# Nanobody mutants against a P-II family nitrogen regulator

The target was a P-II family nitrogen regulator from Actinomycetota.

Target sequence: MMKIEAVVVRDRVETVMEAVEAATGHVGVTVIEAVGHGREKGITHEYRGRVFESRFLPKALMTFVVRDELADAVIEAIADAARTGHENGDGICWMTPVSGVTHNRTGAPLEEKEPA

Starting nanobody, numbered sequentially along the chain: QVQLVESGGGLVQAGGSLRLSCAASGSTDSISLIGWYRQAPGKQRDFLAVITKKGIAGYADSVKGRFTISRDNAKNTAYLQMNSLKVEDTAVYYCAAYSKGKKGGRYWGQGTQVTVSS

This is the structural model for those sequences.
């Protein structure tokens, strides 16, 4: 199985969740609200002829566990759903192989689709 | 609004092949994902396959190696090639589309029956 993590603009969380549900037939997600500083400049504003920049922008870290066969489709689905049309700041996603994924209620290995 | 129409279902012998089609119409520019599901009598609807707008495909373990999903974006149509069919593949097959955006959502076709005889 693959763990997929995505840093997205906070306002994209629901859209990304819907895309992952469509790509896998089910959605199990953990969301951590965060603030982030990427390669982009922050929000710029001007005061008395000086330019100021906010360093951190509202983000969310989303975590999914998916089957290996779906991982590439899920990465594209997340990237597409997270894209805002702005030049920067839409975030990144990545995958990590994981083993021993276990359903906490039953102690059994996680099945192909997650329980209701 | 998006409308989906499945076709290509029917009766086939075990070991045979069928190709299903899913034609999308309406506001199709926002469709980012097309998937196939099936539902056998008395069972839950099962996920089978998904394809992205860039043509990246994913499969459920139960059909990997036997089924192939593909997509023609110019025709707004997805296909499911089903090979080496088994009696347990007998079900109603549904196409689904996911449309992104503020009015996005999941759209379903009416389904097409596939019956595999031994």
């Amino acid at each position: 199985m693959m763990k997929i993590e995505a840093v997205v603009v906070r306002d994209r969380v629901e859209t990304v969740m819907e895309a992952v549900e469509a790509a896998t037939g089910h959605v199990g997600v953990t969301v951590i609200e965060a603030v982030g500083h990427g390669r982009e400049k922050g929000i710029t504003h001007e005061y008395r002829g000086r330019v100021f920049e906010s360093r951190f922008l509202p983000k969310a870290l989303m975590t999914f566990v998916v089957r290996d066969e779906l991982a590439d489709a899920v990465i594209e689905a997340i990237a597409d759903a997270a894209r805002t049309g702005h030049e920067n700041g839409d975030g990144i996603c990545w995958m990590t192989p994981v083993s021993g994924v276990t359903h906490n209620r039953t102690g059994a290995p996680l099945e192909e689709k997650e329980p209701a | 609004q998006v409308q989906l129409v499945e076709s290509g279902g029917g009766l086939v012998q075990a070991g045979g092949s069928l190709r299903l089609s899913c034609a999308a119409s309406g506001s199709t520019d926002s469709i980012s994902l097309i998937g196939w599901y099936r539902q056998a009598p008395g069972k839950q609807r099962d996920f089978l396959a998904v394809i992205t707008k860039k043509g990246i495909a994913g499969y459920a373990d139960s059909v990997k190696g036997r089924f192939t999903i593909s997509r023609d974006n110019a025709k707004n149509t997805a296909y499911l090639q089903m090979n080496s069919l088994k009696v347990e593949d007998t079900a109603v097959y549904y196409c689904a589309a996911y449309s992104k955006g503020k009015k996005g959502g999941r759209y379903w076709g009416q389904g097409t029956q596939v019956t595999v005889s031994s």

All structures and effects on binding described here were computed, and none has been tested by experiment.

## CDR2 and the helix bearing target Ala73

Changing Ile56 to Val in the starting nanobody, the first incumbent, was predicted to destabilize the complex. Ile56, in CDR2, lay against Asp72, Ala73 and Glu76 on a target helix. Valine, shorter by one carbon, still met Asp72 and Ala73 but fell short of Glu76, and that lost packing probably accounted for the cost.

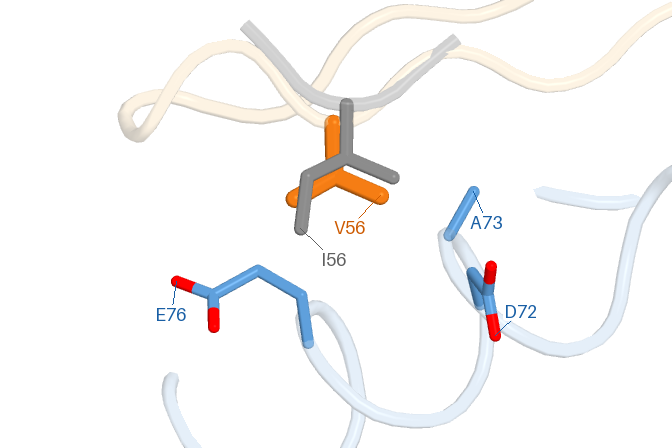
Ile56 to Val beside target Asp72, Ala73 and Glu76, with the old side chain in gray, the new one in orange and the target residues in blue. Only one of the repeated predictions is pictured each time, with dashes for its possible hydrogen bonds; the text goes by what most predictions agree on, which may be fewer bonds.

Ile56 to Leu was predicted to destabilize the complex severely. No reliable binding geometry emerged, so there were no new contacts to compare with those of isoleucine. Leucine is the same size but branches one carbon farther from the backbone, which suggested that shape mattered against this helix.

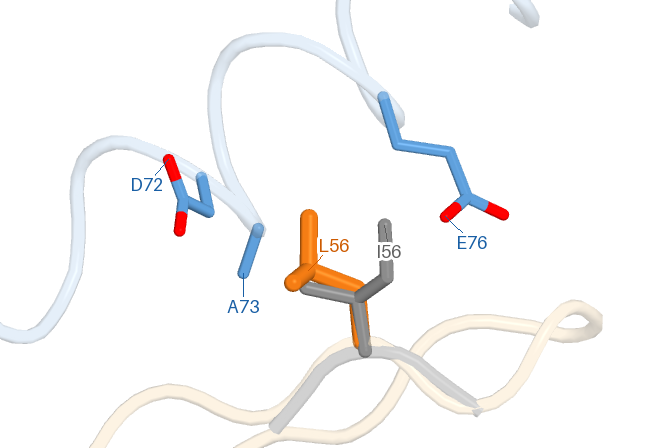
Ile56 to Leu, superimposed on the incumbent's pose, with target Asp72, Ala73 and Glu76.

A large destabilization was predicted for Gly58 to Asn. This CDR2 glycine only grazed the target's Glu69, Leu70 and Ala73, and the mutant could not be placed with confidence. A glycine with little contact may still matter because it lets two surfaces approach closely, and there may have been no room for asparagine.

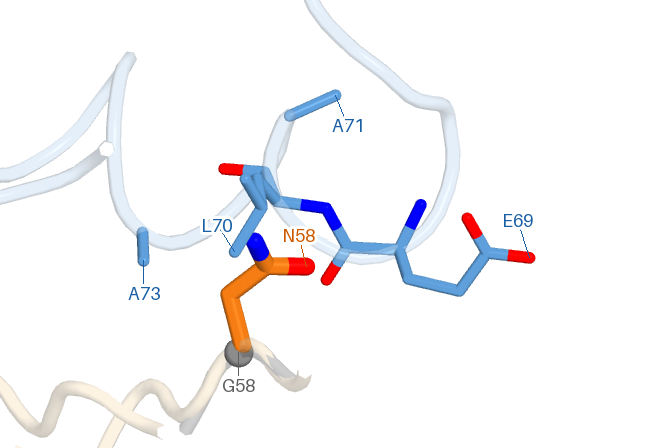
Gly58 to Asn, overlaid on the incumbent's pose, with target Glu69, Leu70, Ala71 and Ala73.

The Lys54 to Arg mutant was predicted to be about as stable in complex as the incumbent. Lys54, in CDR2, rested on target Glu76, with the like charge of target Arg83 nearby. Arginine kept the packing, no longer came close to Arg83 and formed a main-chain hydrogen bond to Glu76. Either long, basic side chain appeared to suit this acidic neighbor, and Lys54 was retained.

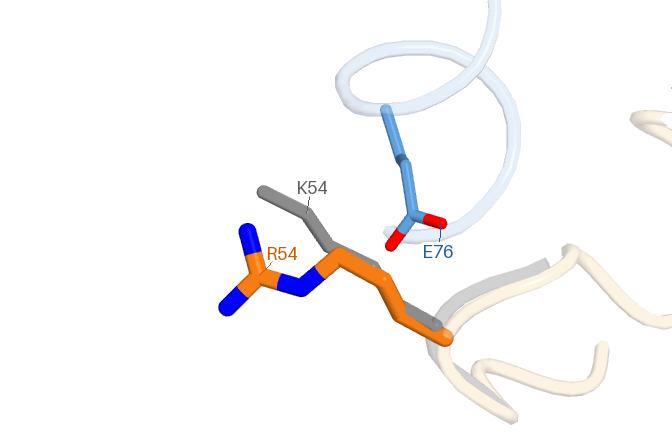
Lys54 to Arg next to target Glu76.

## The surface from target Thr15 to Asp80

Tyr98 to Phe was predicted to stabilize the complex, and this mutant became the incumbent. In CDR3, Tyr98 had covered Glu18, Ala19 and Ala22 of another target helix while hydrogen bonding to the backbone of Thr15. Phenylalanine gave up that bond and kept the packing. The ring therefore seemed to be the useful part on this alanine-rich surface, and the hydroxyl's bond may not have repaid the cost of removing a polar group from water.

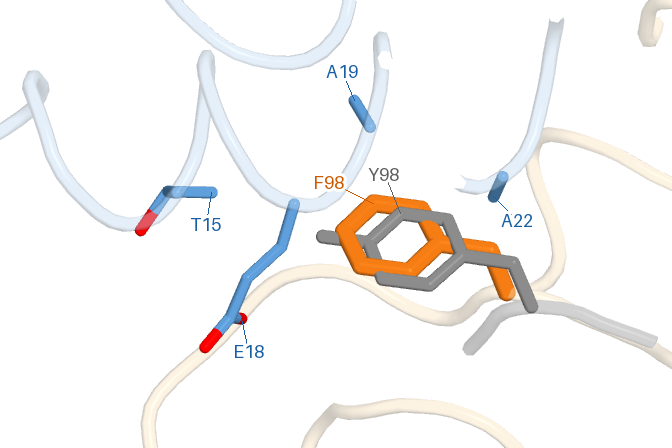
Tyr98 to Phe against target Thr15, Glu18, Ala19 and Ala22.

Changing Lys53 to Arg left the predicted stability essentially unaltered. The CDR2 lysine had no persistent partner on the target, whereas arginine formed a salt bridge with Asp80. Ion pairs at the edge of an interface compete with water and often contribute little, which may have been the case here. The change was not kept.

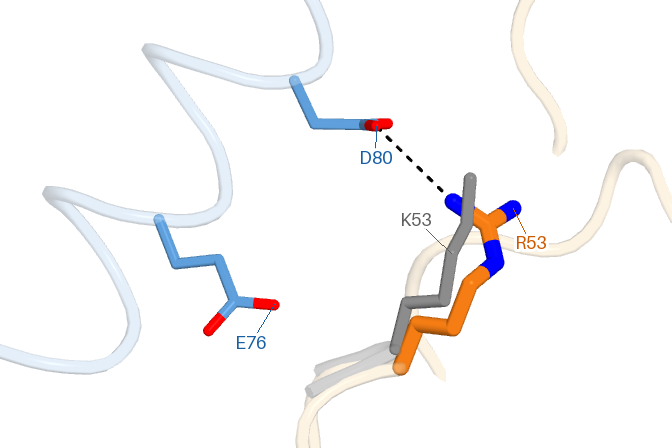
Lys53 to Arg near target Glu76 and Asp80.

Ser32 to Tyr, in CDR1, was predicted to destabilize the complex strongly. Serine made only glancing contact with target Asp80, and the tyrosine mutant had no dependable docked structure. A bulky ring may not have fitted between the loop and the target, although no modeled contacts were available to confirm this.

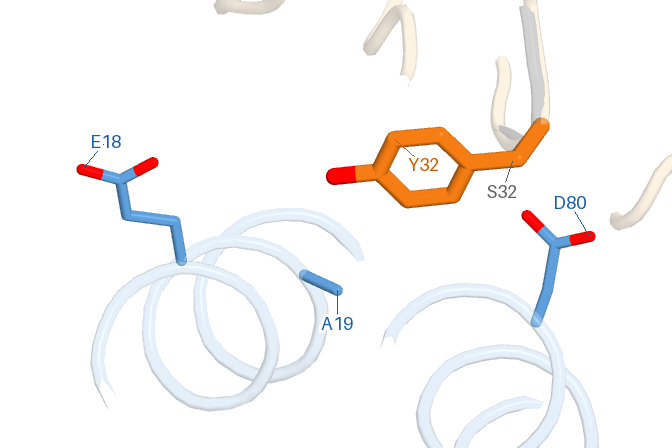
Ser32 to Tyr, placed on the incumbent's pose, with target Glu18, Ala19 and Asp80.

## CDR2 from target Arg67 to Glu76

On the Phe98 background, Ile56 to Leu was again predicted to destabilize the complex, though less severely. This time the mutant could be placed: leucine touched target Asp72 and Glu76 but missed Ala73, which isoleucine had covered. Elsewhere, the nanobody gained hydrogen bonds from Thr52 and the Lys54 main chain to Glu76, and from Arg106 to the target backbone at Glu21. It lost a salt bridge between Lys54 and Glu76 present in the incumbent's model. The added bonds did not rescue the mutant, consistent with a need for close nonpolar packing on Ala73.

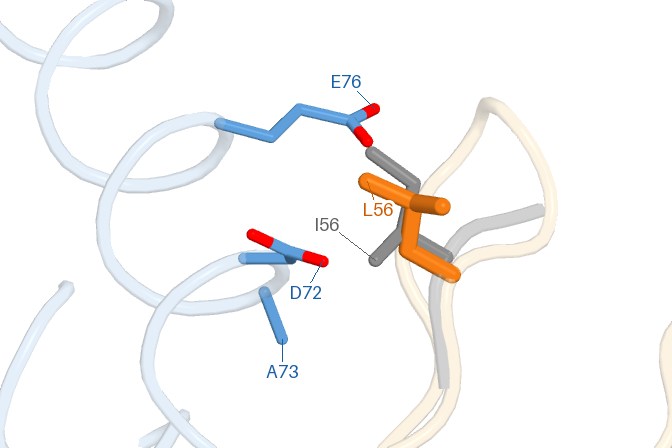
Ile56 to Leu in the Phe98 background, with target Asp72, Ala73 and Glu76.

No appreciable shift in stability was predicted for Tyr59 to Phe. The CDR2 tyrosine had only brushed target Arg67, Glu69 and Leu70, while the phenylalanine mutant made a main-chain hydrogen bond to Arg67. Once more, Thr52 and the Lys54 main chain bonded to Glu76 as the Lys54 salt bridge disappeared. The hydroxyl appeared dispensable, but its removal offered no advantage, so Tyr59 stayed.

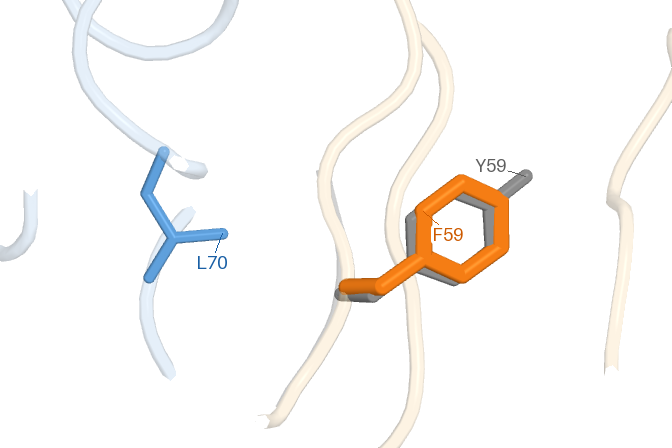
Tyr59 to Phe beside target Leu70.

The Thr52 to Trp mutant was predicted to form a much less stable complex. Thr52 sat in CDR2 directly against target Ala73 and Glu76, and with tryptophan there the binding mode became uncertain. Alanine's short side chain lets a partner come close to a helix, so a site that accommodated threonine probably could not take an indole ring.

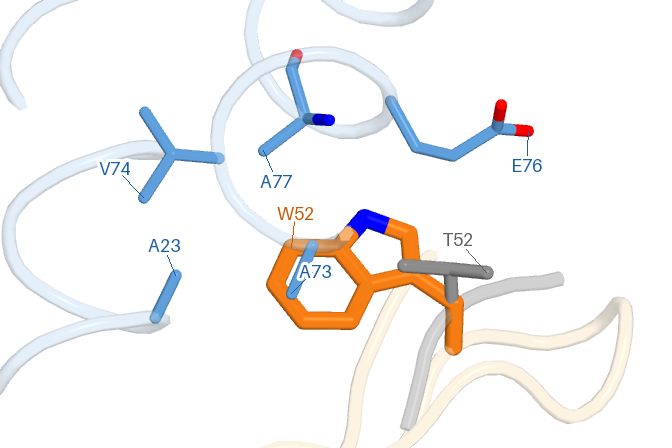
Thr52 to Trp among target Ala23, Ala73, Val74, Glu76 and Ala77.

Lys54 to Asp was predicted to destabilize the complex markedly. In the incumbent, lysine packed on target Glu76 and formed a salt bridge with it. Aspartate still touched Glu76 and made a main-chain hydrogen bond to it, but brought a negative charge close to the glutamate's own. Repulsion was the likely cause, since arginine had been tolerated here and the Tyr59 to Phe mutant had lost the same salt bridge without penalty.

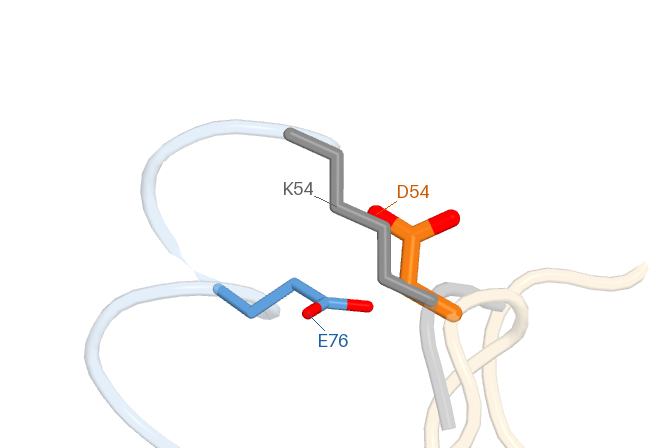
Lys54 to Asp next to target Glu76.

For Thr52 to Tyr, the prediction was a large loss of stability. Threonine's packing on target Ala73 and Glu76 gave way to a complex that could not be modeled reliably. Tyrosine retains a hydroxyl but carries it at the end of a large ring, so this result and the one for tryptophan both pointed to a size limit.

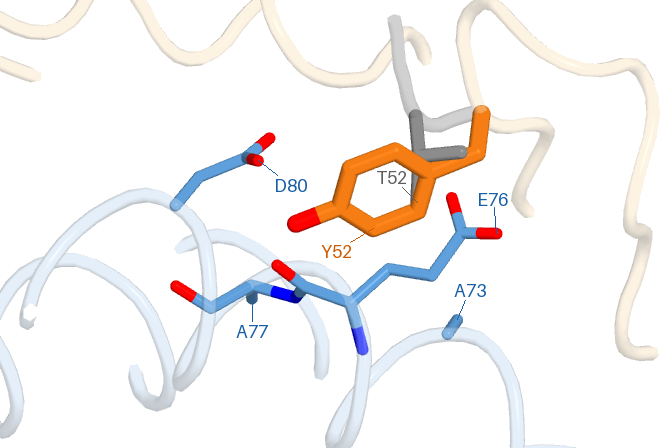
Thr52 to Tyr with target Ala73, Glu76, Ala77 and Asp80.

## CDR3 and CDR2 across the two target helices

Lys100 to Pro, in CDR3, was predicted to stabilize the complex, making this mutant the incumbent, with both Phe98 and Pro100. Lysine had packed on target Asp80 and hydrogen bonded to its backbone, but also lay near the positive charge of Arg83. Proline rested on Ala81 instead. Elsewhere in the nanobody, Ser32 settled against Asp80, and Thr52 and the Lys54 main chain bonded to Glu76, while Leu33 left target Ala19 and Lys54 lost its salt bridge. Relief of repulsion, a nonpolar contact and a stiffer loop could each have helped, and this mutant did not separate them.

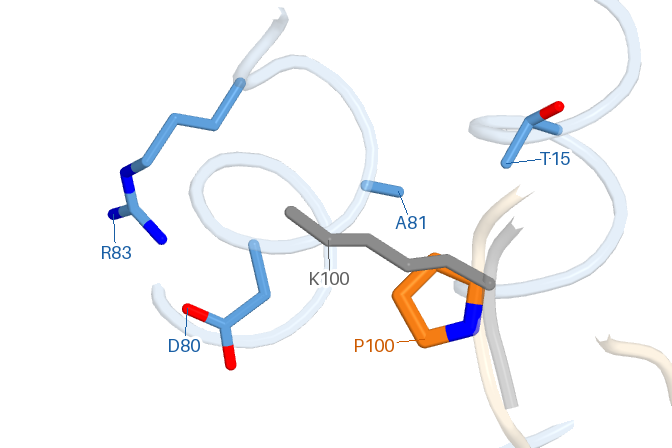
Lys100 to Pro with target Thr15, Asp80, Ala81 and Arg83.

Changing Phe98 to Leu was predicted to destabilize the complex. Leucine reached the same target residues as phenylalanine, namely Glu18, Ala19 and Ala22, so the partners alone did not explain the result. The framework residue Tyr37 also lost contact with target Gly25. A flat aromatic ring probably covered this shallow surface more fully than a smaller, branched side chain could.

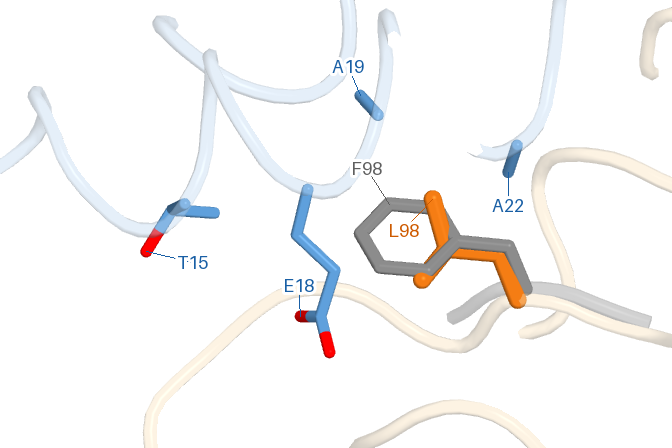
Phe98 to Leu against target Thr15, Glu18, Ala19 and Ala22.

With Phe98 and Pro100 in place, Ile56 to Val was predicted to be roughly neutral. Isoleucine in this incumbent touched target Asp72 and Ala73 but no longer Glu76, and valine made the same contacts. Its extra carbon seemed to matter only when it reached Glu76, which would explain why the same change had been costly in the starting nanobody. Ile56 was kept.

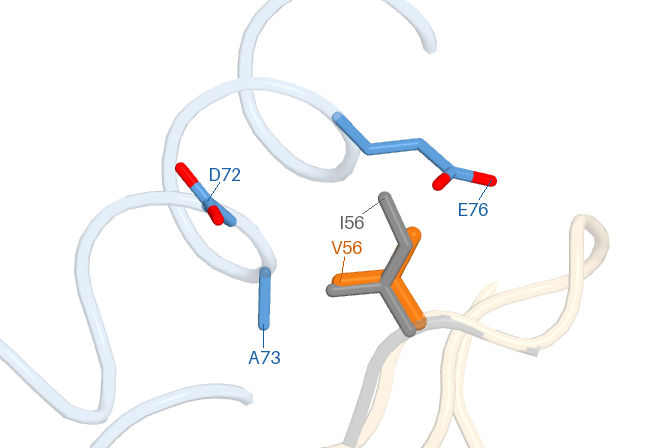
Ile56 to Val in the Phe98 and Pro100 background, with target Asp72, Ala73 and Glu76.

Tyr59 to His was predicted neither to stabilize nor to destabilize the complex appreciably. The main-chain hydrogen bond that Tyr59 now made to target Arg67 was lost, and histidine merely skimmed Glu69 and Leu70. Together with the phenylalanine mutant, this suggested that the position and its bond contributed little. The incumbent was unchanged.

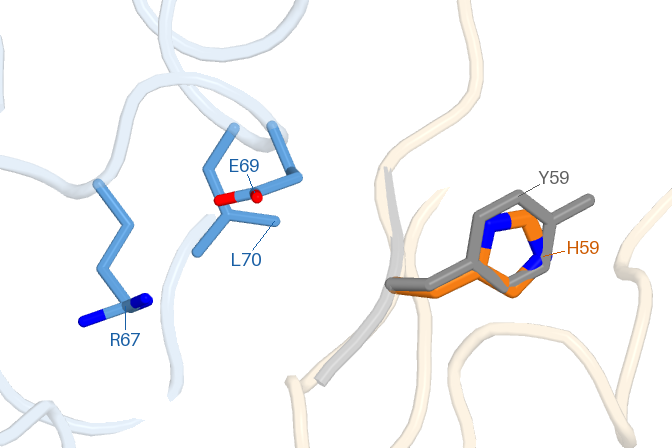
Tyr59 to His near target Arg67, Glu69 and Leu70.

Gly101 to Asp, in CDR3, had little predicted effect on stability. Glycine had been in marginal contact with target Thr15, and aspartate found no lasting partner. The nanobody's Pro100 gained packing on target Asp80, while Tyr37 lost its contact with Gly25. The new carboxylate probably remained in solvent, and the change was not carried forward.

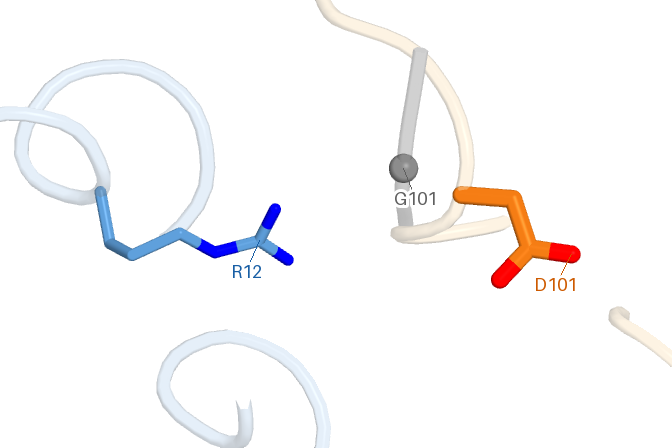
Gly101 to Asp with target Arg12.

## The resulting complex

The best design overall carried Tyr98 to Phe and Lys100 to Pro. It was predicted to form a more stable complex than the starting nanobody, and its interface was modeled with moderate confidence.

Final nanobody: QVQLVESGGGLVQAGGSLRLSCAASGSTDSISLIGWYRQAPGKQRDFLAVITKKGIAGYADSVKGRFTISRDNAKNTAYLQMNSLKVEDTAVYYCAAFSPGKKGGRYWGQGTQVTVSS

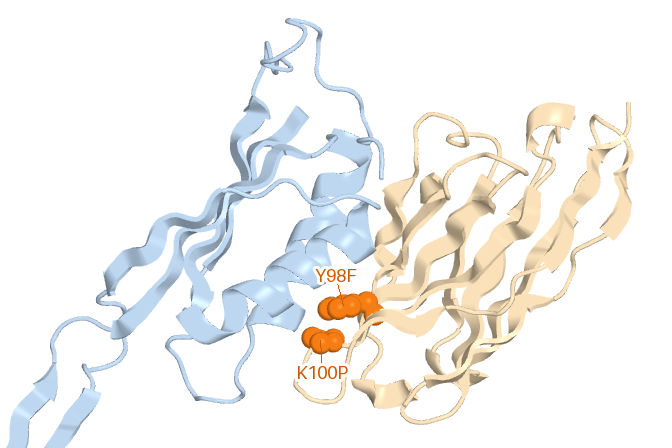
The whole final complex, with the target in pale blue, the nanobody in pale orange and the side chains that differ from the start as orange spheres.

## What the target wants from a binder

The predictions favored close, largely nonpolar coverage of two alanine-rich target helices. In CDR3, position 98 did best with an aromatic ring lacking a hydroxyl over target Glu18, Ala19 and Ala22, and position 100 did better with proline on Ala81 than with lysine near Arg83. In CDR2, the models favored compact threonine at 52 and a beta-branched residue at 56, both against target Ala73, with isoleucine safer than valine. Position 54 accepted lysine or arginine beside Glu76.

The nanobody's Leu33, Phe47 and Val50 converged on target Ala23, while its Asp61 and Lys64 paired with target Arg67 and Glu69. These positions were never varied, so their preferences remained unknown. The changes tried at 53, 59 and 101 made little difference.

The predictions argued against large rings at 32 or 52, asparagine in place of Gly58, leucine at 56 or 98, and a negative charge at 54. On this surface, they rewarded fit and the avoidance of like charges more consistently than added hydrogen bonds or salt bridges.